A nanobody against a putative pterin-4-alpha-carbinolamine dehydratase

The target, an Actinomycetes protein or one domain of it: MSLRTPLTSESVTERLGDTGWSGDTAEISRTYAVEYDTAIRIVAEVGVAAIELEHRPDIDIRWDRLRFAMTTHTAGDVVTELDFALAERINEIARRHGAQAVS

The starting nanobody: QVQLQESGGGLVEAGGSLRLSCLGSGLFSRVFLVGWFRQAPGKEREFVASIWISSPVTNYADSVKGRFTISRDNAKNTVYLQMSSLKPEDTAVYYCAGAARGEEDVWGQGTQVTVSS

Predicted starting complex, target first:
Amino acid sequence: MSLRTPLTSESVTERLGDTGWSGDTAEISRTYAVEYDTAIRIVAEVGVAAIELEHRPDIDIRWDRLRFAMTTHTAGDVVTELDFALAERINEIARRHGAQAVS
Amino acid sequence: QVQLQESGGGLVEAGGSLRLSCLGSGLFSRVFLVGWFRQAPGKEREFVASIWISSPVTNYADSVKGRFTISRDNAKNTVYLQMSSLKPEDTAVYYCAGAARGEEDVWGQGTQVTVSS
Repeated sequence: MSLRTPLTSESVTERLGDTGWSGDTAEISRTYAVEYDTAIRIVAEVGVAAIELEHRPDIDIRWDRLRFAMTTHTAGDVVTELDFALAERINEIARRHGAQAVS
Repeated sequence: QVQLQESGGGLVEAGGSLRLSCLGSGLFSRVFLVGWFRQAPGKEREFVASIWISSPVTNYADSVKGRFTISRDNAKNTVYLQMSSLKPEDTAVYYCAGAARGEEDVWGQGTQVTVSS
């Protein structure tokens, strides 16, 4: 087992509740309501973290919505502890910039 | 080559506390995320907590939230797991693991924690 080991459905369900993220064993995601300029600043910080971890989310900015989604492709497109580690880092970054989660 | 070594395990009464240490050596500067895992007899290894090395951002399994605290001392290349309000169901071998740039995860050898009633 490792930080890149596929999580069970039970583990993912628990961790989604803990982090406030949505999804299943295939992918987790969260969407924030935030002004575009602030979304860019959040993405810059998230981008640095993703590069350090070598673990990159899908990132969508659409006007006043910022969405992150991720899975671990090297584990067979399933969610792992790395995905949740990055999710909590994103939660902290978004909070500091005043972004409010909307889903 | 990154190496991790756990220490601090032992026997403790229910309600008690222990602090585990995970000492990193070698190319520890390549480690960006450290996690604690545990394995009880006859059970699969499960996630306990993780911490980013470059940030105080942490993650906890629901079963330990509020009772365990993960922390780091980057000057000593050490990650800690402070365990409080221990229960018999916390009895397990505890492992630390590190995610490192360009490498597979690195594991320590484990340290036994036994919580008696």

The site spans the target's N-terminal residues M1 to R4, a helical surface including E52, L53, A85, E88 and R89, and the loop residues E54 and T74. The nanobody meets it with all three CDR loops and part of its framework. Numbering runs sequentially along each chain, without an antibody scheme.

All structures and binding outcomes here are computed, and none is measured. Each mutant is made from, and compared with, the best design so far, called the working design.

Mutant 1. E103→D shortens a CDR3 residue that only grazes target R4. The modelled interface is plausibly as stable as before, and the working design stays. D103 forms a salt bridge with R4, but binder D105 loses a hydrogen bond to the backbone of target L3, so gains and losses may cancel.

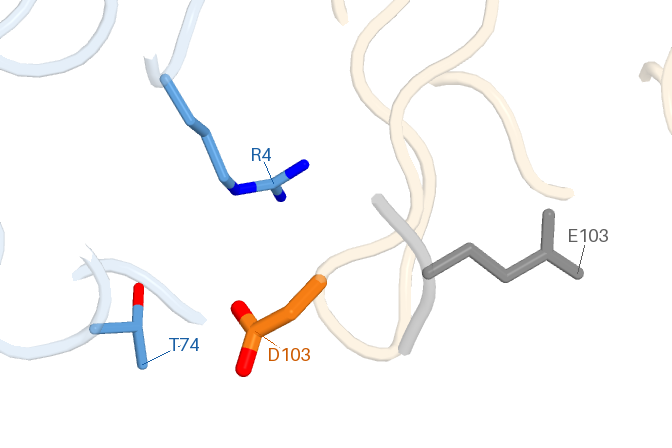
E103→D near target R4 and T74, with the old binder superposed on the new pose; old side chains are gray, new ones orange and target residues blue. Only one of the repeated predictions is pictured each time, with dashes for its possible hydrogen bonds; some don't hold up in repeat predictions, and the text doesn't count them.

Mutant 2. L33→A/S54→G/R101→Y changes all three CDRs. L33 packs against target L3, L53 and A85, S54 hydrogen-bonds to target E52, and R101 forms a salt bridge with target E54. With these replacements, the binder is predicted to fall far short of the working design. No reliable pose emerges, and any of the three lost interactions could be responsible.

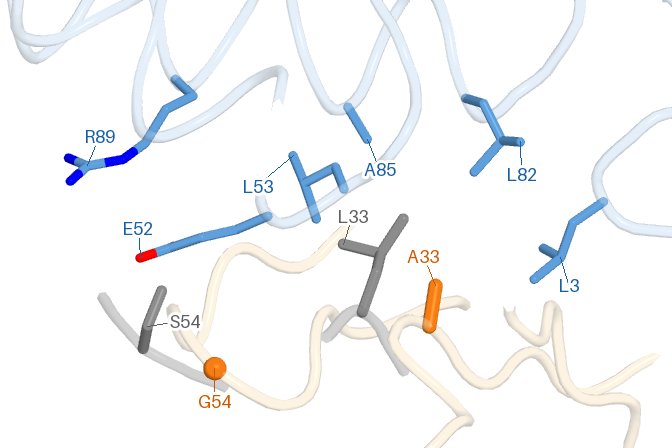
L33→A and S54→G with target L3, E52, L53 and A85.

Mutant 3. In F32→W/V57→N/D105→S, CDR1's F32 rests on target E52 and CDR2's V57 on target E88, R89 and E92. CDR3's D105 hydrogen-bonds to target S2 and L3 and pairs with R4. The combination greatly weakens predicted binding, leaving the pose uncertain. Serine cannot supply aspartate's charge, though the other replacements may matter as much.

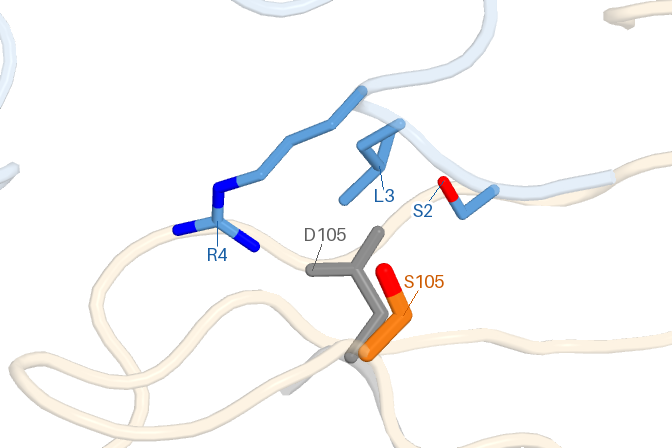
D105→S, superposed on the earlier pose, beside target S2, L3 and R4.

Mutant 4. S54→N/S55→H/E103→Y replaces the CDR2 serines that touch target E52 and R89, respectively, and the glutamate grazing R4. Given these changes, the model expects sharply diminished binding and cannot place the nanobody with confidence. All three side chains grow, so crowding is one possible cause.

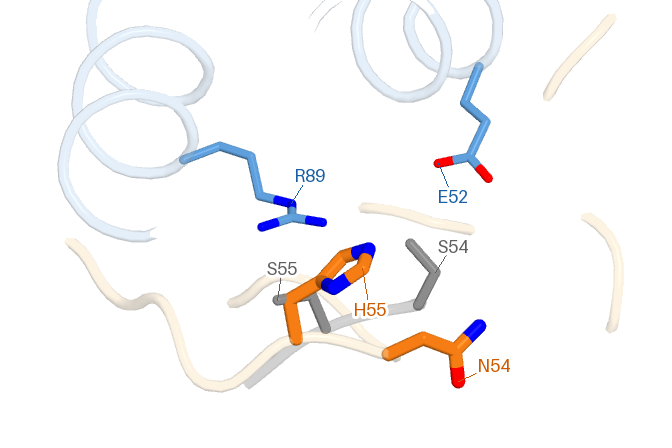
S54→N and S55→H near target E52 and R89.

Mutant 5. A100→L enlarges a CDR3 residue that scarcely reaches target R4. Predicted recognition of the target is better, and this becomes the working design. Leucine makes hardly any contact either, but framework R45 gains a hydrogen bond to the backbone of target M1, and binder D105 packs against R4. The benefit may be indirect, through the way CDR3 sits.

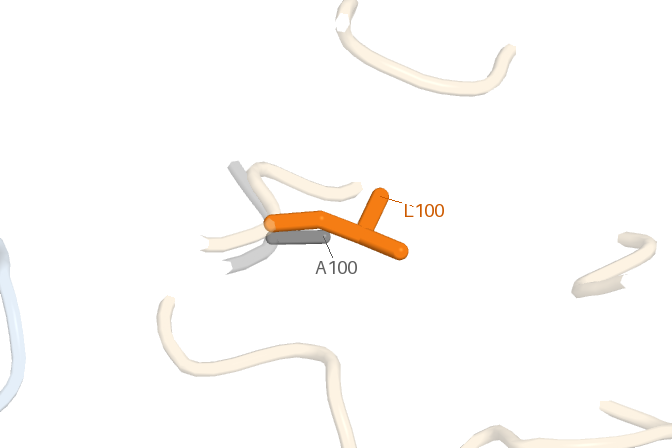
A100→L, with no target residue close enough to draw.

Mutant 6. E104→S alters a CDR3 residue with no lasting target contact. The modelled interface is plausibly less stable. Serine makes no steady contact either, while binder R45 loses its bond to target M1 and binder S55 leaves target R89. Local contacts do not explain this; the glutamate may influence loop shape or overall charge.

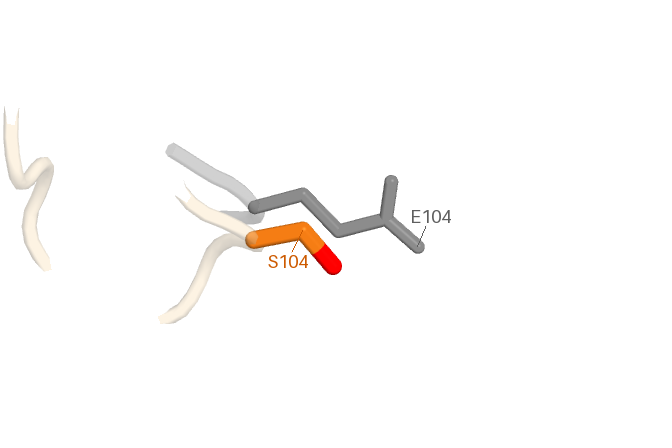
E104→S, with no target residue within drawing range.

Mutant 7. G102→L/D105→Q changes a glycine whose backbone hydrogen-bonds to target E54, and the aspartate paired with target R4. With both included, the binder is expected to underperform the working design badly, and it has no dependable pose. Leucine restricts the backbone and glutamine lacks the charge, so either could unseat CDR3.

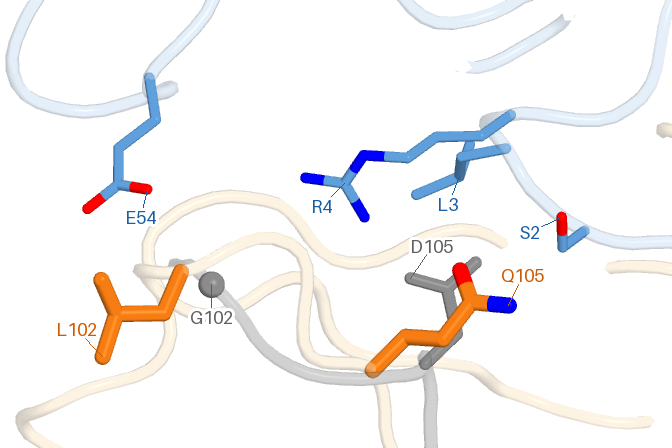
G102→L and D105→Q with target S2, L3, R4 and E54.

Mutant 8. L100→I swaps the leucine at the fringe of target R4 for its isomer. This has essentially no effect on predicted binding, and leucine stays. Isoleucine is just as marginal a contact, suggesting that nonpolar bulk matters here more than exact shape.

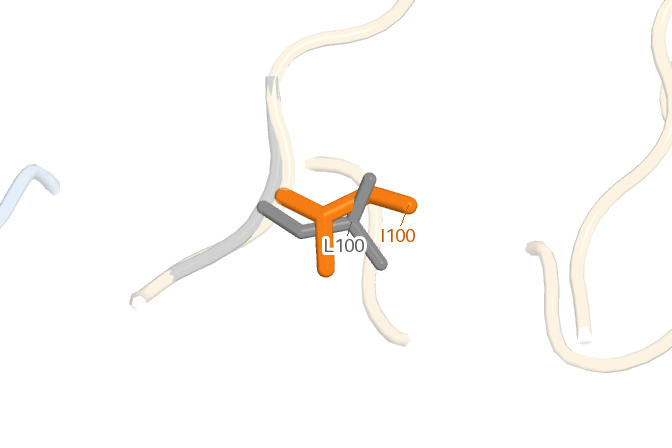
L100→I, with no target residue near enough to show.

Mutant 9. In F32→Q/R101→L, F32 now lies against target L53, while R101 packs on target E52 and E54 and pairs with the latter. The model expects diminished binding. Q32 touches E52 instead of L53, and L101 keeps the packing without the salt bridge. Losing either the hydrophobic contact or the charge pair could account for the drop.

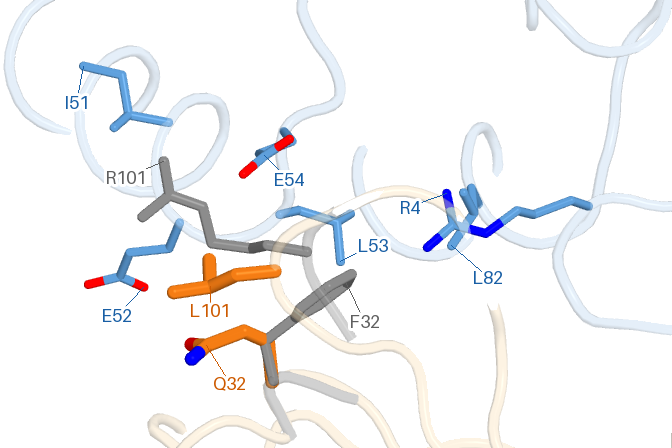
F32→Q and R101→L around target E52, L53 and E54.

Mutant 10. A99→L/R101→H/D105→Y replaces an alanine that brushes target L3 and R4, together with the CDR3 residues paired with target E54 and R4. Predicted recognition is far poorer, with no trustworthy pose. Giving up both charged partners is a likely reason, although added bulk at 99 cannot be excluded.

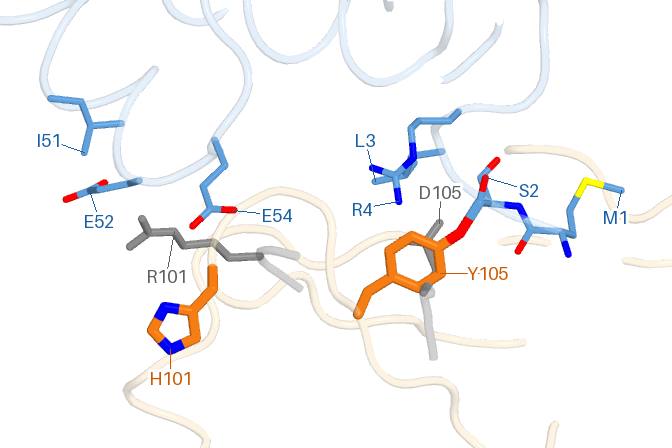
R101→H and D105→Y near target R4, E52 and E54.

Mutant 11. L33→E/V57→A/D105→F changes the leucine on target L3 and A85, the valine on target E88, R89 and E92, and the partner of R4. The modelled interface is plausibly far less stable, and the pose is unresolved. A charge in a hydrophobic patch, reduced packing and a missing salt bridge could each contribute.

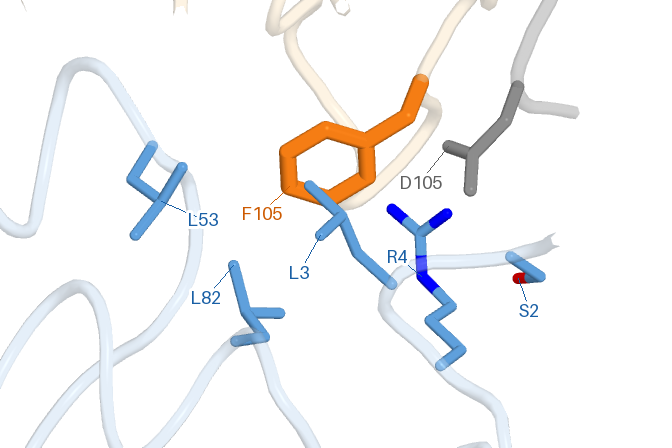
D105→F beside target S2, L3 and R4.

Mutant 12. E104→T returns to the CDR3 glutamate without a steady target contact. With threonine there, the binder is predicted to trail the working design. T104 gains a backbone hydrogen bond to target R4, but binder R45 again loses its bond to target M1. As with serine, removing the glutamate may disturb the interface indirectly.

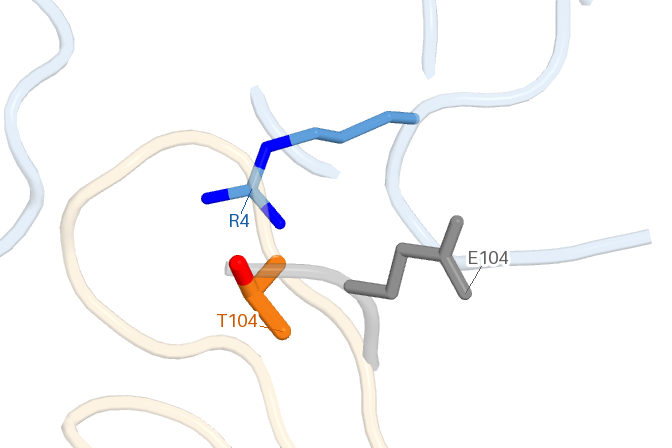
E104→T next to target R4.

Mutant 13. S54→I/V57→L alters CDR2, where the serine bonds to target E52 and the valine lies on target E88, R89 and E92. The pair severely weakens predicted binding, and no convincing pose is found. Isoleucine has no hydroxyl to offer E52, and leucine may fit the helix less well; their effects cannot be separated.

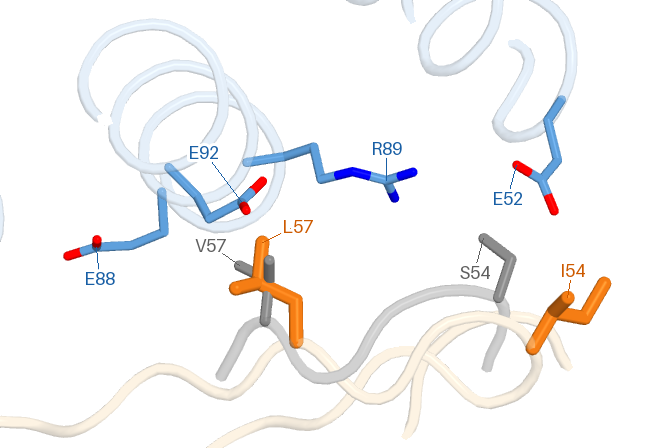
S54→I and V57→L facing target E52, E88, R89 and E92.

Mutant 14. L33→F puts a ring in place of the CDR1 leucine touching target L3 and A85. The model expects reduced binding. F33 keeps only A85, while framework F37 and R45 lose contacts with the target's first residues. The ring probably fits this patch poorly and shifts the nanobody.

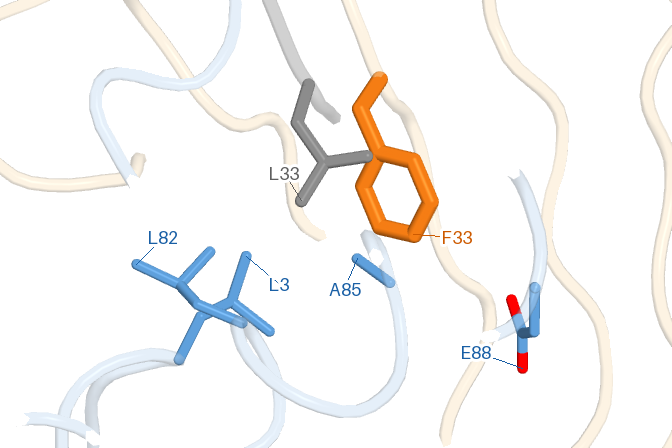
L33→F among target L3, L82, A85 and E88.

Mutant 15. F32→P/I53→R/E103→D changes the ring on target L53, a CDR2 residue with no steady contact, and the glutamate grazing target R4. Predicted recognition is far better, and all three enter the working design. P32 packs on target E52 and L53, D103 pairs with R4 and touches T74, and R53 still makes no steady contact. Proline may stiffen CDR1, and arginine may suit the acidic target. E103→D alone was neutral in an earlier background, but no single replacement can be credited.

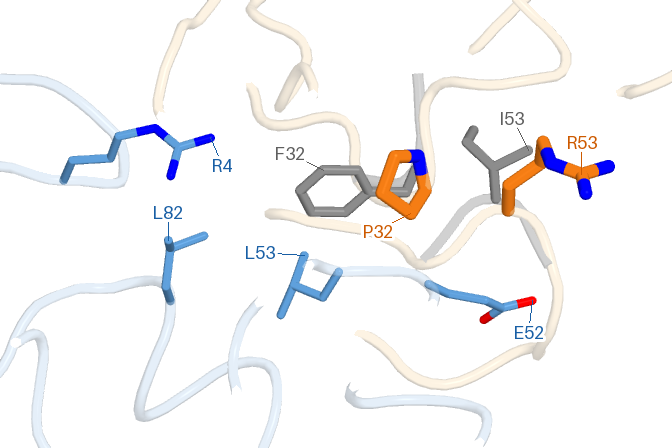
F32→P and I53→R with target R4, E52, L53 and L82.

Mutant 16. G102→V adds a side chain to the CDR3 glycine whose backbone bonds to target E54. The modelled interface is plausibly less stable. V102 keeps that bond and adds one to target R4, but binder D103 loses its salt bridge and binder R101 its packing on E54. Valine probably distorts a turn that glycine accommodates easily.

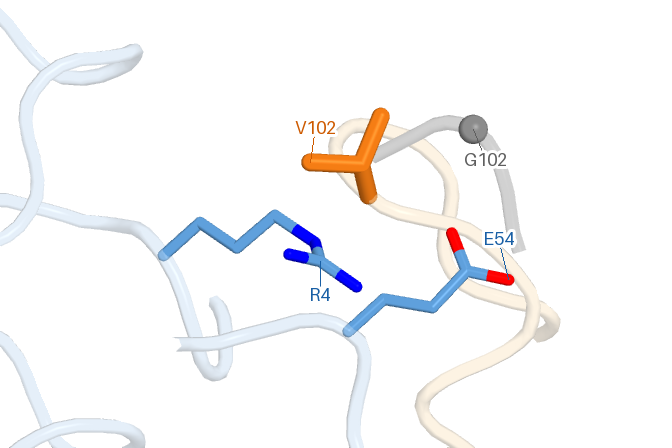
V102, from G102→V, near target R4 and E54.

Mutant 17. L33→V shortens the leucine that now spans target L3, L53 and A85. With valine there, the binder is expected to underperform the working design. V33 reaches only L53, and binder R45 loses its bonds to target M1. Since phenylalanine also fares worse, this patch seems to need leucine's length and shape.

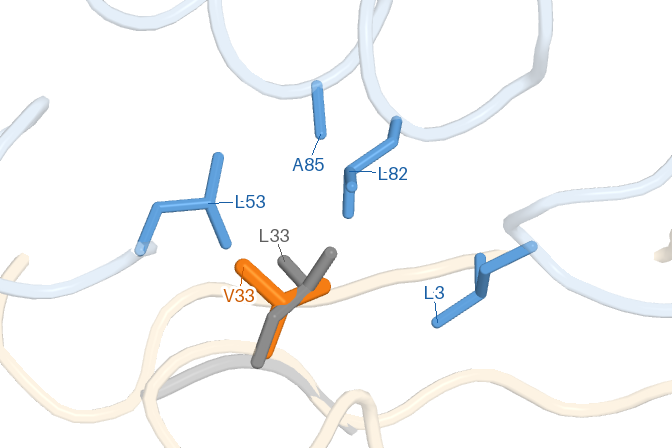
L33→V among target L3, L53, L82 and A85.

Mutant 18. A97→V/D103→N replaces an alanine at the base of CDR3 with no steady contact, and the aspartate that pairs with target R4 and touches T74. The pair improves predicted binding and is kept. V97 reaches target L3, while N103 trades the salt bridge for hydrogen bonds to R4 and T74. Either the added packing or the new bonding could be responsible.

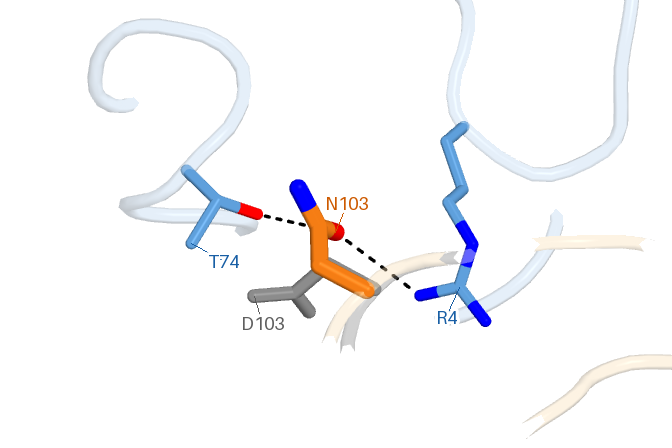
D103→N beside target R4 and T74.

Mutant 18 is the best design overall, with a confidently modelled interface and far better predicted binding than the start. It carries F32→P/I53→R/A97→V/A100→L/E103→N.

Its sequence: QVQLQESGGGLVEAGGSLRLSCLGSGLFSRVPLVGWFRQAPGKEREFVASIWRSSPVTNYADSVKGRFTISRDNAKNTVYLQMSSLKPEDTAVYYCVGALRGNEDVWGQGTQVTVSS

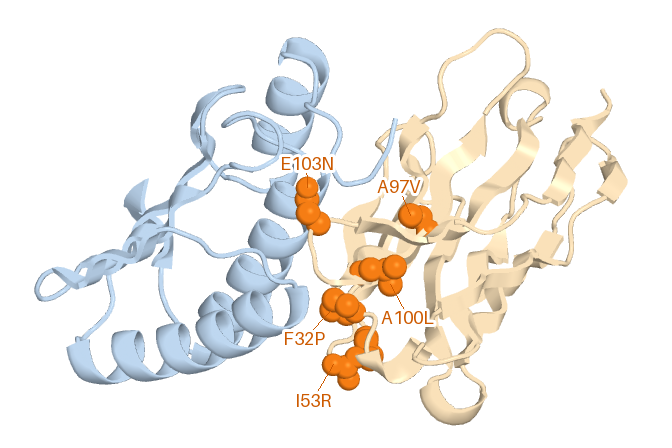
The final complex, with the target pale blue, the binder pale orange and side chains that differ from the start as orange spheres.

The predictions favor well-fitted nonpolar side chains over target L3, L53 and A85: leucine at binder position 33, accompanied by P32 and V97. Binder W52 and F37 also pack in this region, though neither is varied. Along the target's helices, the favored designs keep a small hydroxyl at binder 54 for E52 and valine at 57 against E88, R89 and E92.

In CDR3, they keep a positive R101 for target E54, a negative D105 for target R4, and a short polar residue at 103 for R4 and T74. The evidence for these, as for positions 54 and 57, comes largely from combined replacements. The predictions also favor leucine or isoleucine at 100, glycine at 102 and glutamate at 104, and a pose in which framework R45 bonds to target M1.

They argue against resizing L33, putting valine at 102, trading E104 for a small hydroxyl residue, or replacing several established contacts at once.